Client: The target is a bacterial DUF1801 domain-containing protein: MVSVDEYLAGTSAPNREALERIRRVIKQSLPDAIEQMSYGIPGFKYQGKYLCGYAAFKNHLSFFPASNAIAELHDELAGYKLSKGTIQFTLDNQIPEPLLVKLLAVRRSEIESKK

The starting nanobody, numbered sequentially along its chain, is: QVQLQESGGGSVQAGGSLTLSCAASGYTDNIIQMGWFRQAPGKENEGVAAILAIGGGATYADSVKGRFTISRDNAKDTVYLRMNSLKPEDTAIYYCASVDYDPEEFAFKIYWGQGTQVTVSS

Here is the predicted structure of the unmutated complex.
Amino acid sequence: MVSVDEYLAGTSAPNREALERIRRVIKQSLPDAIEQMSYGIPGFKYQGKYLCGYAAFKNHLSFFPASNAIAELHDELAGYKLSKGTIQFTLDNQIPEPLLVKLLAVRRSEIESKK
Amino acid sequence: QVQLQESGGGSVQAGGSLTLSCAASGYTDNIIQMGWFRQAPGKENEGVAAILAIGGGATYADSVKGRFTISRDNAKDTVYLRMNSLKPEDTAIYYCASVDYDPEEFAFKIYWGQGTQVTVSS
Repeated sequence: MVSVDEYLAGTSAPNREALERIRRVIKQSLPDAIEQMSYGIPGFKYQGKYLCGYAAFKNHLSFFPASNAIAELHDELAGYKLSKGTIQFTLDNQIPEPLLVKLLAVRRSEIESKK
Repeated sequence: QVQLQESGGGSVQAGGSLTLSCAASGYTDNIIQMGWFRQAPGKENEGVAAILAIGGGATYADSVKGRFTISRDNAKDTVYLRMNSLKPEDTAIYYCASVDYDPEEFAFKIYWGQGTQVTVSS
């Protein structure tokens, strides 16, 4: 099985830098989240539930913060290509750290409210 | 949708070599990884090898480690399985598979090829 470190080491340097930044923000925001690979992409679980994922693709990068986080913060995400569970971004239009923190906070609250 | 086309199967004597290829076409932008499964007569599907679309990290079943090599053509959506030191136990239908992310359904999807026969005679 490919580890998160092995996945990231295999990405191009610019993509790796962008994804490592997201990884660090998640670790700082939710230190109790568990890092893992799922279906070949890196992500985190929190309290046994999906928190988020992130990945490089052929022509873009993506952050996967779950659909409710995207819906709640929709107005702040106007500059990105969105789908139900995905924020697509590029190296020249990355997701700022404060917005990543907000997205994580919404998903964390959702997980915690479903005791 | 992704469509997968295998080629390169056939018959070979034990100790021989074959290379399988699998070309992906259609909507390939969200492929996460591609790989090979095999099904021998009367047995369950067995994962053989997989390779990440980004970065090329590869994994192998213990039964093929050191004999099989998976690789990906970066310019094409094509993966290869070079099979060396083939044994009769490697006789199976080999299926290409891709794991794709579907952002609209927030789900991973697996697409399968139609399979290619590999027969290794003693």

Consultant: Every structure and binding outcome here is a prediction from modeling, with nothing measured.

Client: With G57->I/Y101->E, would the binder hold the target more firmly?

Consultant: Yes, far more firmly by prediction, so this variant becomes the template. In CDR2, G57 only grazes target V2, whereas isoleucine packs against V2 and E6. In CDR3, glutamate keeps the tyrosine's packing on target F57 and F64 and trades one hydrogen bond, to T86, for bonds to H60, S62 and Q88. Added nonpolar contact and a carboxylate among polar partners could both help, but their shares can't be separated.

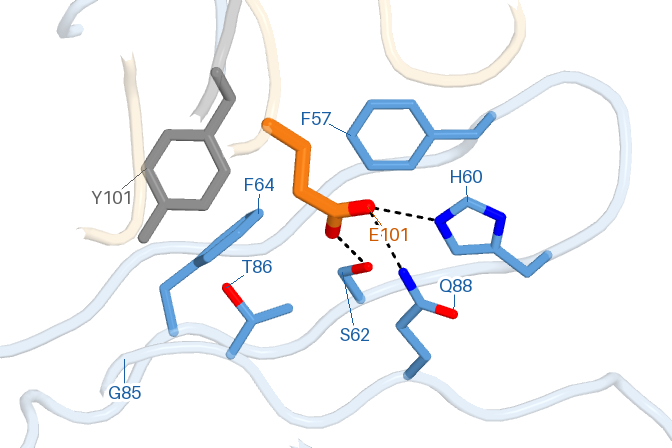
Y101->E, with the old side chain gray, the new one orange and target residues blue, including H60, S62 and Q88. The close-ups each come from a single predicted structure, whose polar contacts are dashed; the text counts only contacts that most of the models share.

Client: Does L52->D/E105->G bind more tightly or more loosely than the template?

Consultant: Far more loosely, in the prediction. CDR2's L52 rests on target V2 and G40, a nonpolar spot poorly suited to aspartate, which finds no stable contact. Glycine at 105 in CDR3 makes backbone hydrogen bonds to target S83, K84 and G85 but gives up the salt bridge to K84. The template stays.

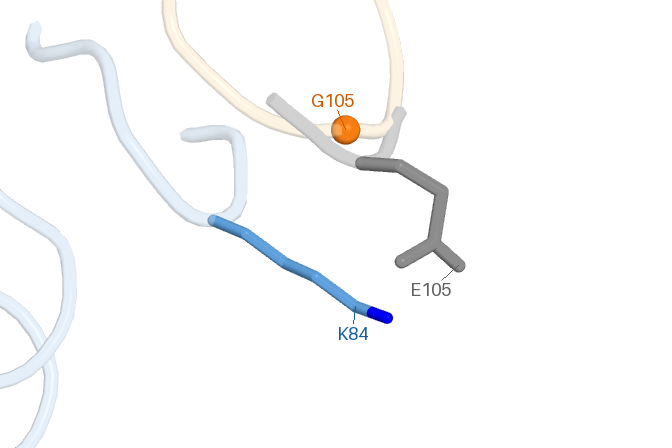
E105->G beside target K84.

Client: Does L52->T/E105->Y leave binding unchanged?

Consultant: No, predicted binding drops sharply. Threonine is shorter than leucine and only brushes target G40, while tyrosine skims K84 and G85 with no charge for the salt bridge. The same two interactions are lost as before, so either or both may matter. Neither replacement is kept.

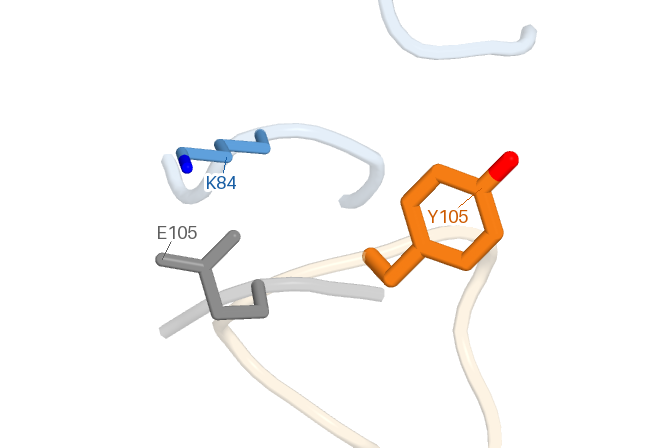
E105->Y beside target K84.

Client: Would E101->D/P103->R give a firmer hold?

Consultant: No, a much weaker one is predicted. Aspartate keeps the charge but is one carbon shorter; it loses the hydrogen bonds to target H60, S62 and Q88 and packs only on F64. P103 lightly touches target S83, while arginine has no lasting partner, and removing proline may also loosen CDR3. The template stands.

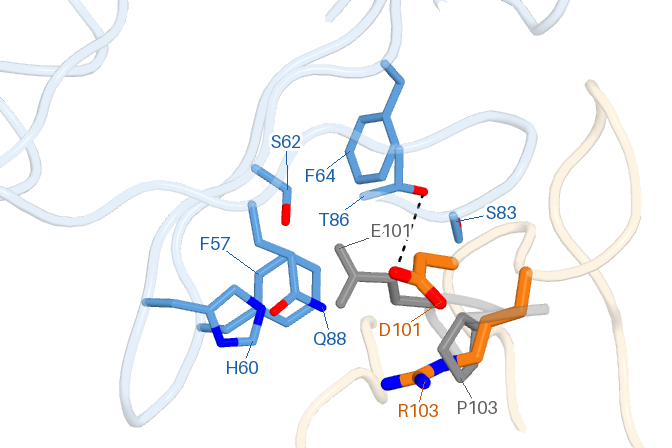
E101->D/P103->R, with target H60, S62, F64, S83 and Q88.

Client: Is G55->Q/E104->G a tighter or a looser binder?

Consultant: Tighter, according to the model, and it becomes the template. CDR2's G55 hardly reaches target G10, but glutamine lies against Y7 and G10 and hydrogen-bonds to T11. Position 104 in CDR3 makes only glancing contact near target K84 either way. The contacts point to the glutamine, although glycine's flexibility could contribute.

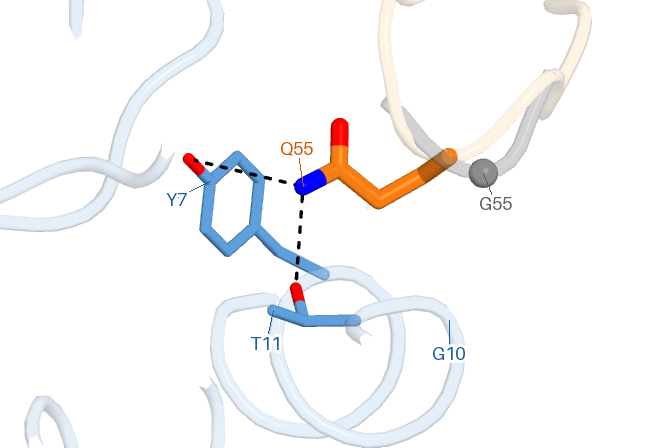
G55->Q with target Y7, G10 and T11.

Client: Does binding stay the same with I54->F/T59->S?

Consultant: No, it is predicted to fall steeply, so both are dropped. In CDR2, phenylalanine packs on target F57 and K58 just as isoleucine does, and serine, like threonine, has only marginal contact at the target's N-terminus. The ring may fit awkwardly, but the contacts don't explain so large a loss.

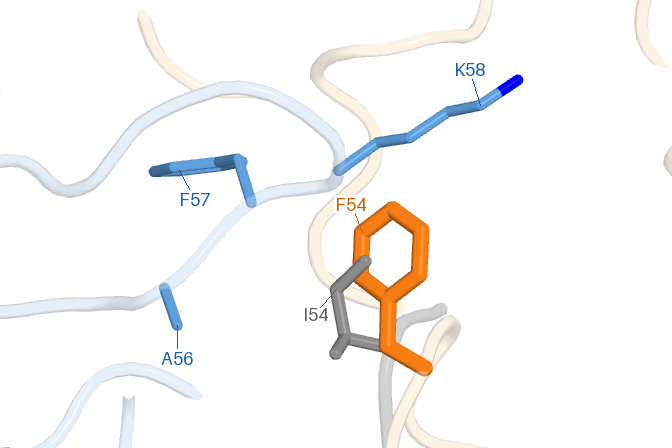
I54->F with target A56, F57 and K58.

Client: If the binder carried Q55->G/E101->Y/A107->G, would it hold on more firmly?

Consultant: No, the computed hold is far weaker. Glycine at 55 loses target Y7 and T11. Tyrosine at 101 still packs on target F57 and F64, without glutamate's hydrogen bonds. CDR3's A107 also rests on F64, which glycine cannot reach. With three sites losing contacts, no single one takes the blame, and the template is retained.

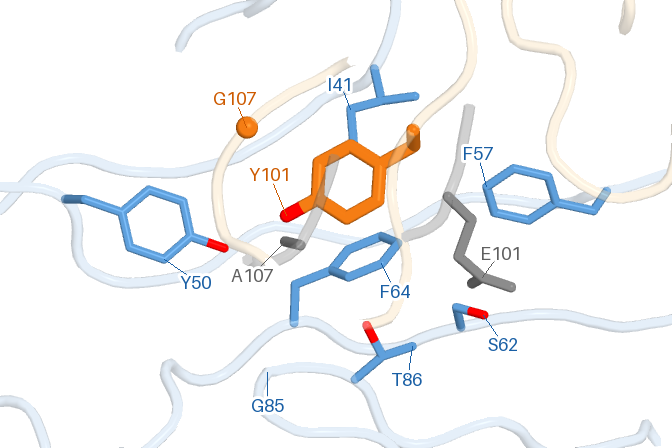
E101->Y/A107->G, with target F57, S62 and F64.

Client: Which way does I31->L/Q33->K/A107->P move binding?

Consultant: Toward tighter binding, in the prediction, making this the new template. In CDR1, leucine at 31 grazes target F57 as isoleucine does, while lysine at 33 packs on G40, which glutamine only brushes. Proline keeps alanine's contact with target F64 and may stiffen CDR3, where F106 now packs on target Y39. The gain belongs to the three together.

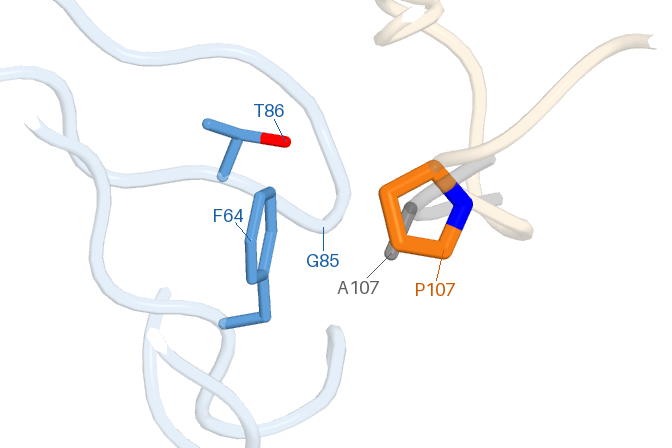
A107->P with target F64, G85 and T86.

Client: Does I54->V/E101->A leave binding where it is?

Consultant: Yes, predicted binding is about the same, and the template stays. Valine keeps target F57 but loses K58. Alanine still packs on target F57 and F64, yet makes none of glutamate's hydrogen bonds. New contacts may compensate, including binder N30 bonding to target H60 and binder L52 packing on target Y7. So E101's hydrogen bonds appear dispensable, at least in this combination.

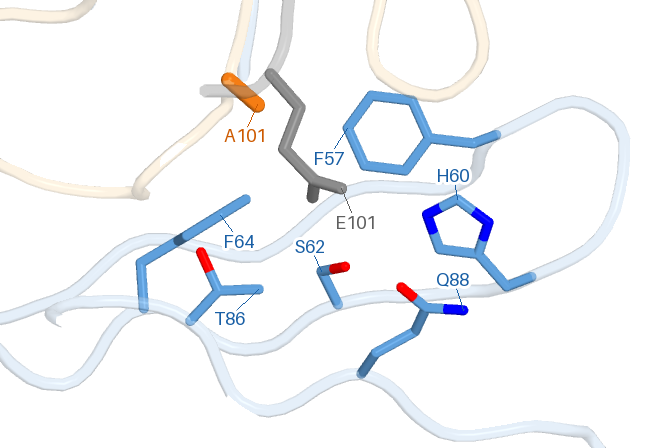
E101->A with target F57, H60, S62, F64 and Q88.

Client: Would K33->Q/Q55->G strengthen the hold?

Consultant: No, the model has it weakening greatly. Glutamine at 33 gives up close packing on target G40. Glycine at 55 loses the packing on target Y7 and G10 and what are now hydrogen bonds to both Y7 and T11. Binder D29 also loses its salt bridge to target K58. K33 and Q55 both stay.

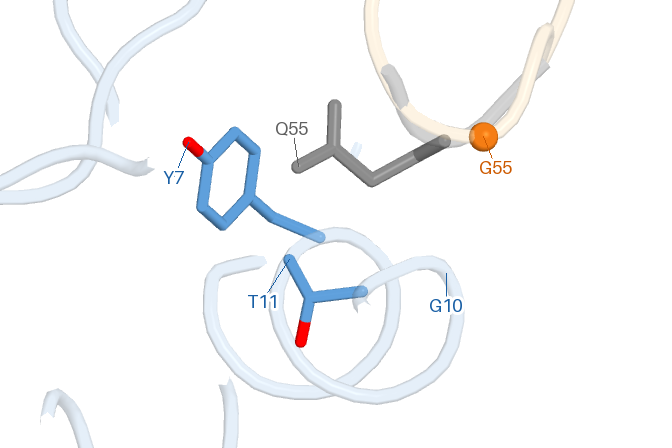
Q55->G with target Y7, G10 and T11.

Client: Is E101->L/G104->D tighter or looser than the template?

Consultant: Looser, by prediction, so it is set aside. Leucine packs on target F57 and F64 without hydrogen bonds, but so does the tolerated alanine, so that loss alone is an unlikely explanation. Leucine's bulk may matter, or the aspartate, which loses G104's backbone hydrogen bond to target G85 and only skims S83 and K84.

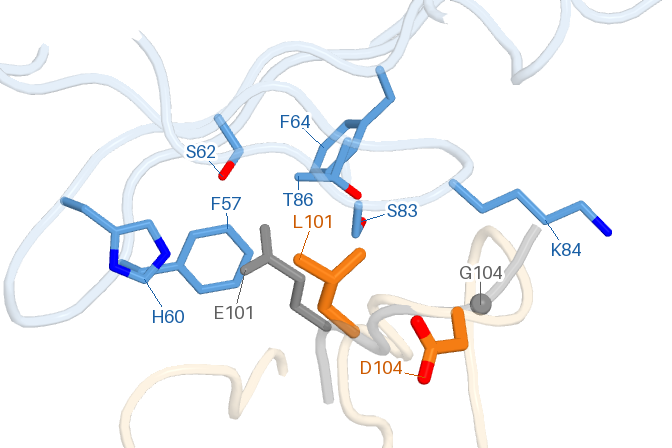
E101->L/G104->D, with target F57, F64, S83 and K84.

Client: Is binding unaffected by I54->M/P107->V/F108->M?

Consultant: No, computed binding goes down. Methionine at 54 keeps target F57 and K58, and valine at 107 keeps F64 and adds Y50. The clearest local loss is at 108 in CDR3, where phenylalanine spans target Y39, I41 and F64 but methionine reaches only Y39. That hydrophobic patch may need a broad ring. The template is unchanged.

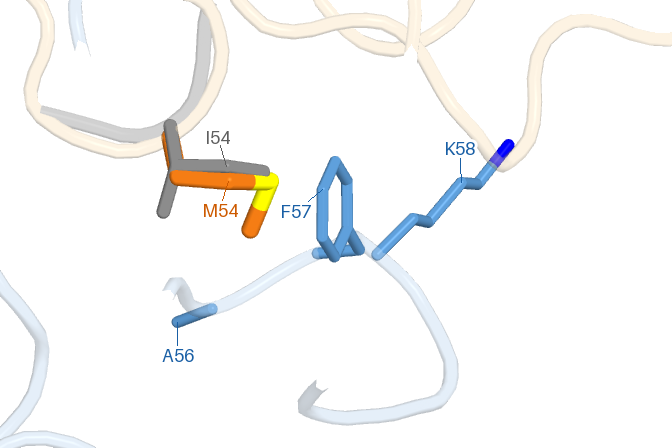
I54->M with target A56, F57 and K58.

Client: Would the binder grip more firmly with L31->N/I57->Y?

Consultant: No, less firmly in the model, and neither is kept. Position 31 grazes target F57 either way. Tyrosine keeps isoleucine's packing on target V2 and E6 and adds G10, but binder Q55 loses its hydrogen bond to target Y7, and binder V99 and F106 come away from target Y39. The larger ring may shift the binder at its neighbors' expense.

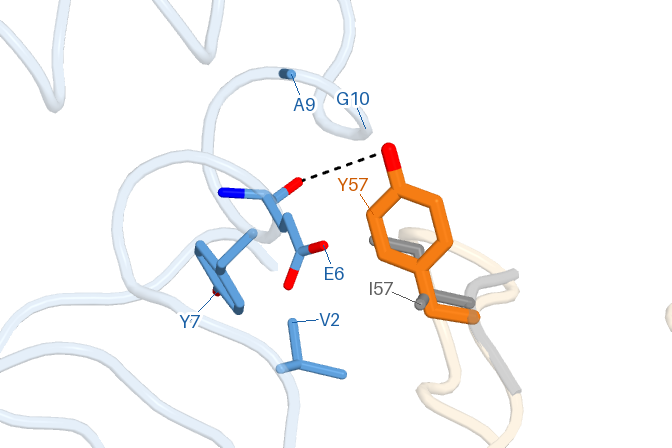
I57->Y with target V2, E6 and G10.

Client: Does Q55->G/I110->T tighten or loosen binding?

Consultant: It is predicted to loosen it, so the template holds. Position 110 in CDR3 has no stable target contact as either residue, while glycine at 55 again forfeits the packing and the hydrogen bonds to target Y7 and T11. This is the clearest sign that Q55 matters, though an indirect effect from 110 remains possible.

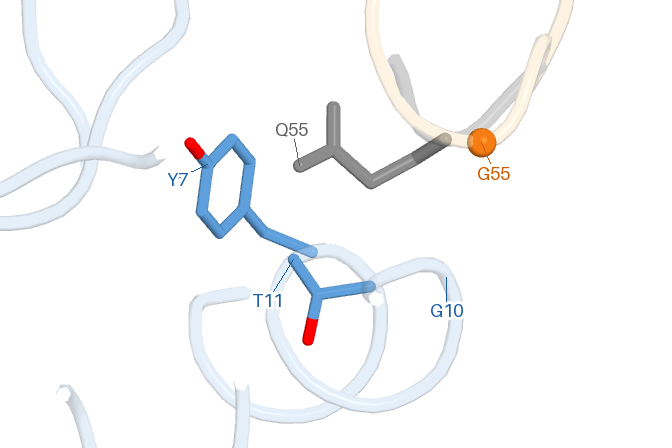
Q55->G beside target Y7, G10 and T11.

Client: Does E105->R/P107->D leave binding unchanged?

Consultant: No, modeled binding declines, and both are discarded. Here E105 hydrogen-bonds to target S67 and packs on S67 and K84. Arginine loses those contacts, perhaps repelled by the lysine. Aspartate at 107 loses target F64, an unwelcoming surface for a charge. The backbone hydrogen bonds from binder P103 and G104 to target K84 and G85 also disappear.

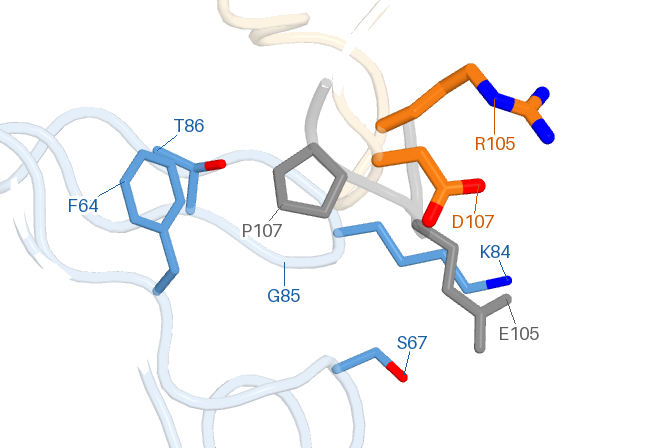
E105->R/P107->D, with target F64, S67, K84 and G85.

Client: With L52->S/F106->M, would the hold be firmer?

Consultant: No, it is expected to be weaker, leaving the template in place. Serine loses leucine's packing on target V2 and G40, and methionine loses phenylalanine's on Y39. All three smaller, polar residues at 52 accompany a predicted loss, which suggests a need for nonpolar bulk, though each comes with a second replacement.

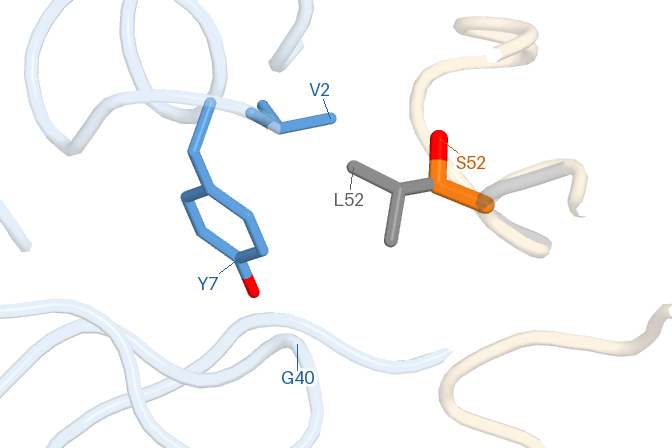
L52->S with target V2, Y7 and G40.

Client: Does V99->T/F108->H bind more tightly or more loosely?

Consultant: More loosely, the prediction says, so neither is adopted. CDR3's V99 packs on target Y39, which the similarly shaped but polar threonine only grazes. Histidine keeps Y39 but, like methionine, loses target I41 and F64. This patch seems to prefer hydrophobic partners.

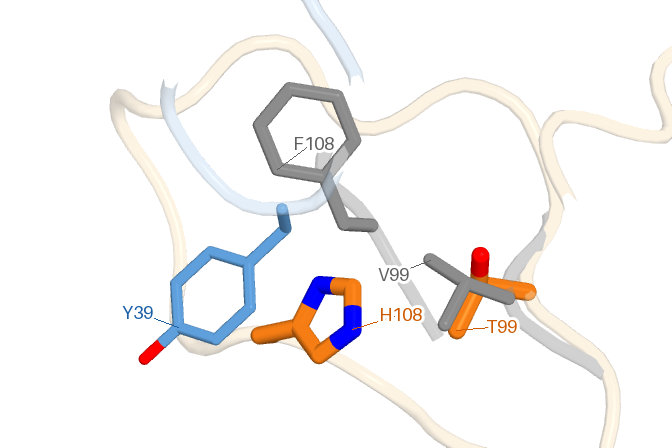
V99->T/F108->H near target Y39, with the old binder laid onto the new pose.

Client: Which design comes out best overall?

Consultant: The template carrying I31->L/Q33->K/G55->Q/G57->I/Y101->E/E104->G/A107->P. It has a confidently modeled interface and is predicted to bind far better than the starting nanobody: QVQLQESGGGSVQAGGSLTLSCAASGYTDNLIKMGWFRQAPGKENEGVAAILAIQGIATYADSVKGRFTISRDNAKDTVYLRMNSLKPEDTAIYYCASVDEDPGEFPFKIYWGQGTQVTVSS

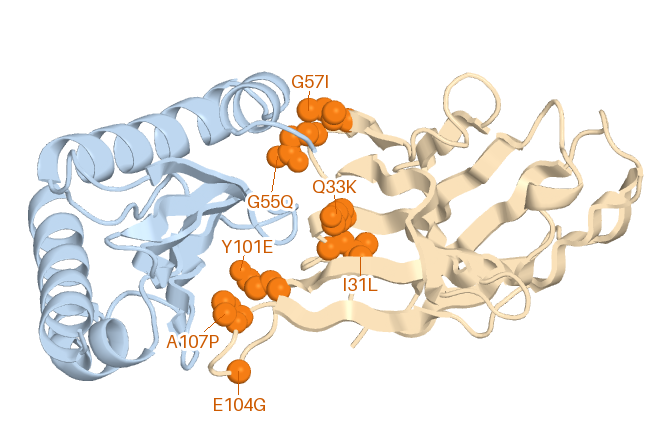
The final complex, with the target pale blue, the binder pale orange and side chains that differ from the start as orange spheres.

Client: What does this target want from a binder?

Consultant: The predictions favor hydrophobic cover for target Y39, G40, I41, F57 and F64, supplied by binder I32, V99, F106, P107 and especially the broad ring of F108, with K33 lying against G40. In CDR2, they favor aliphatic side chains at 52, 54 and 57, and glutamine at 55 to pack and hydrogen-bond around target Y7, G10 and T11.

At binder position 101, glutamate suits target H60, S62 and Q88, although alanine is tolerated alongside V54. Binder P103 and G104 pair with the backbone of target K84 and G85, while acidic E105 and D29 sit by target K84 and K58, respectively.

The predictions disfavor glycine at 55, small polar residues at 52, aromatic rings at 54 or 57, aspartate, leucine or tyrosine at 101, and giving up E105, P107 or F108. Since every variant combines replacements, each of these preferences is an inference.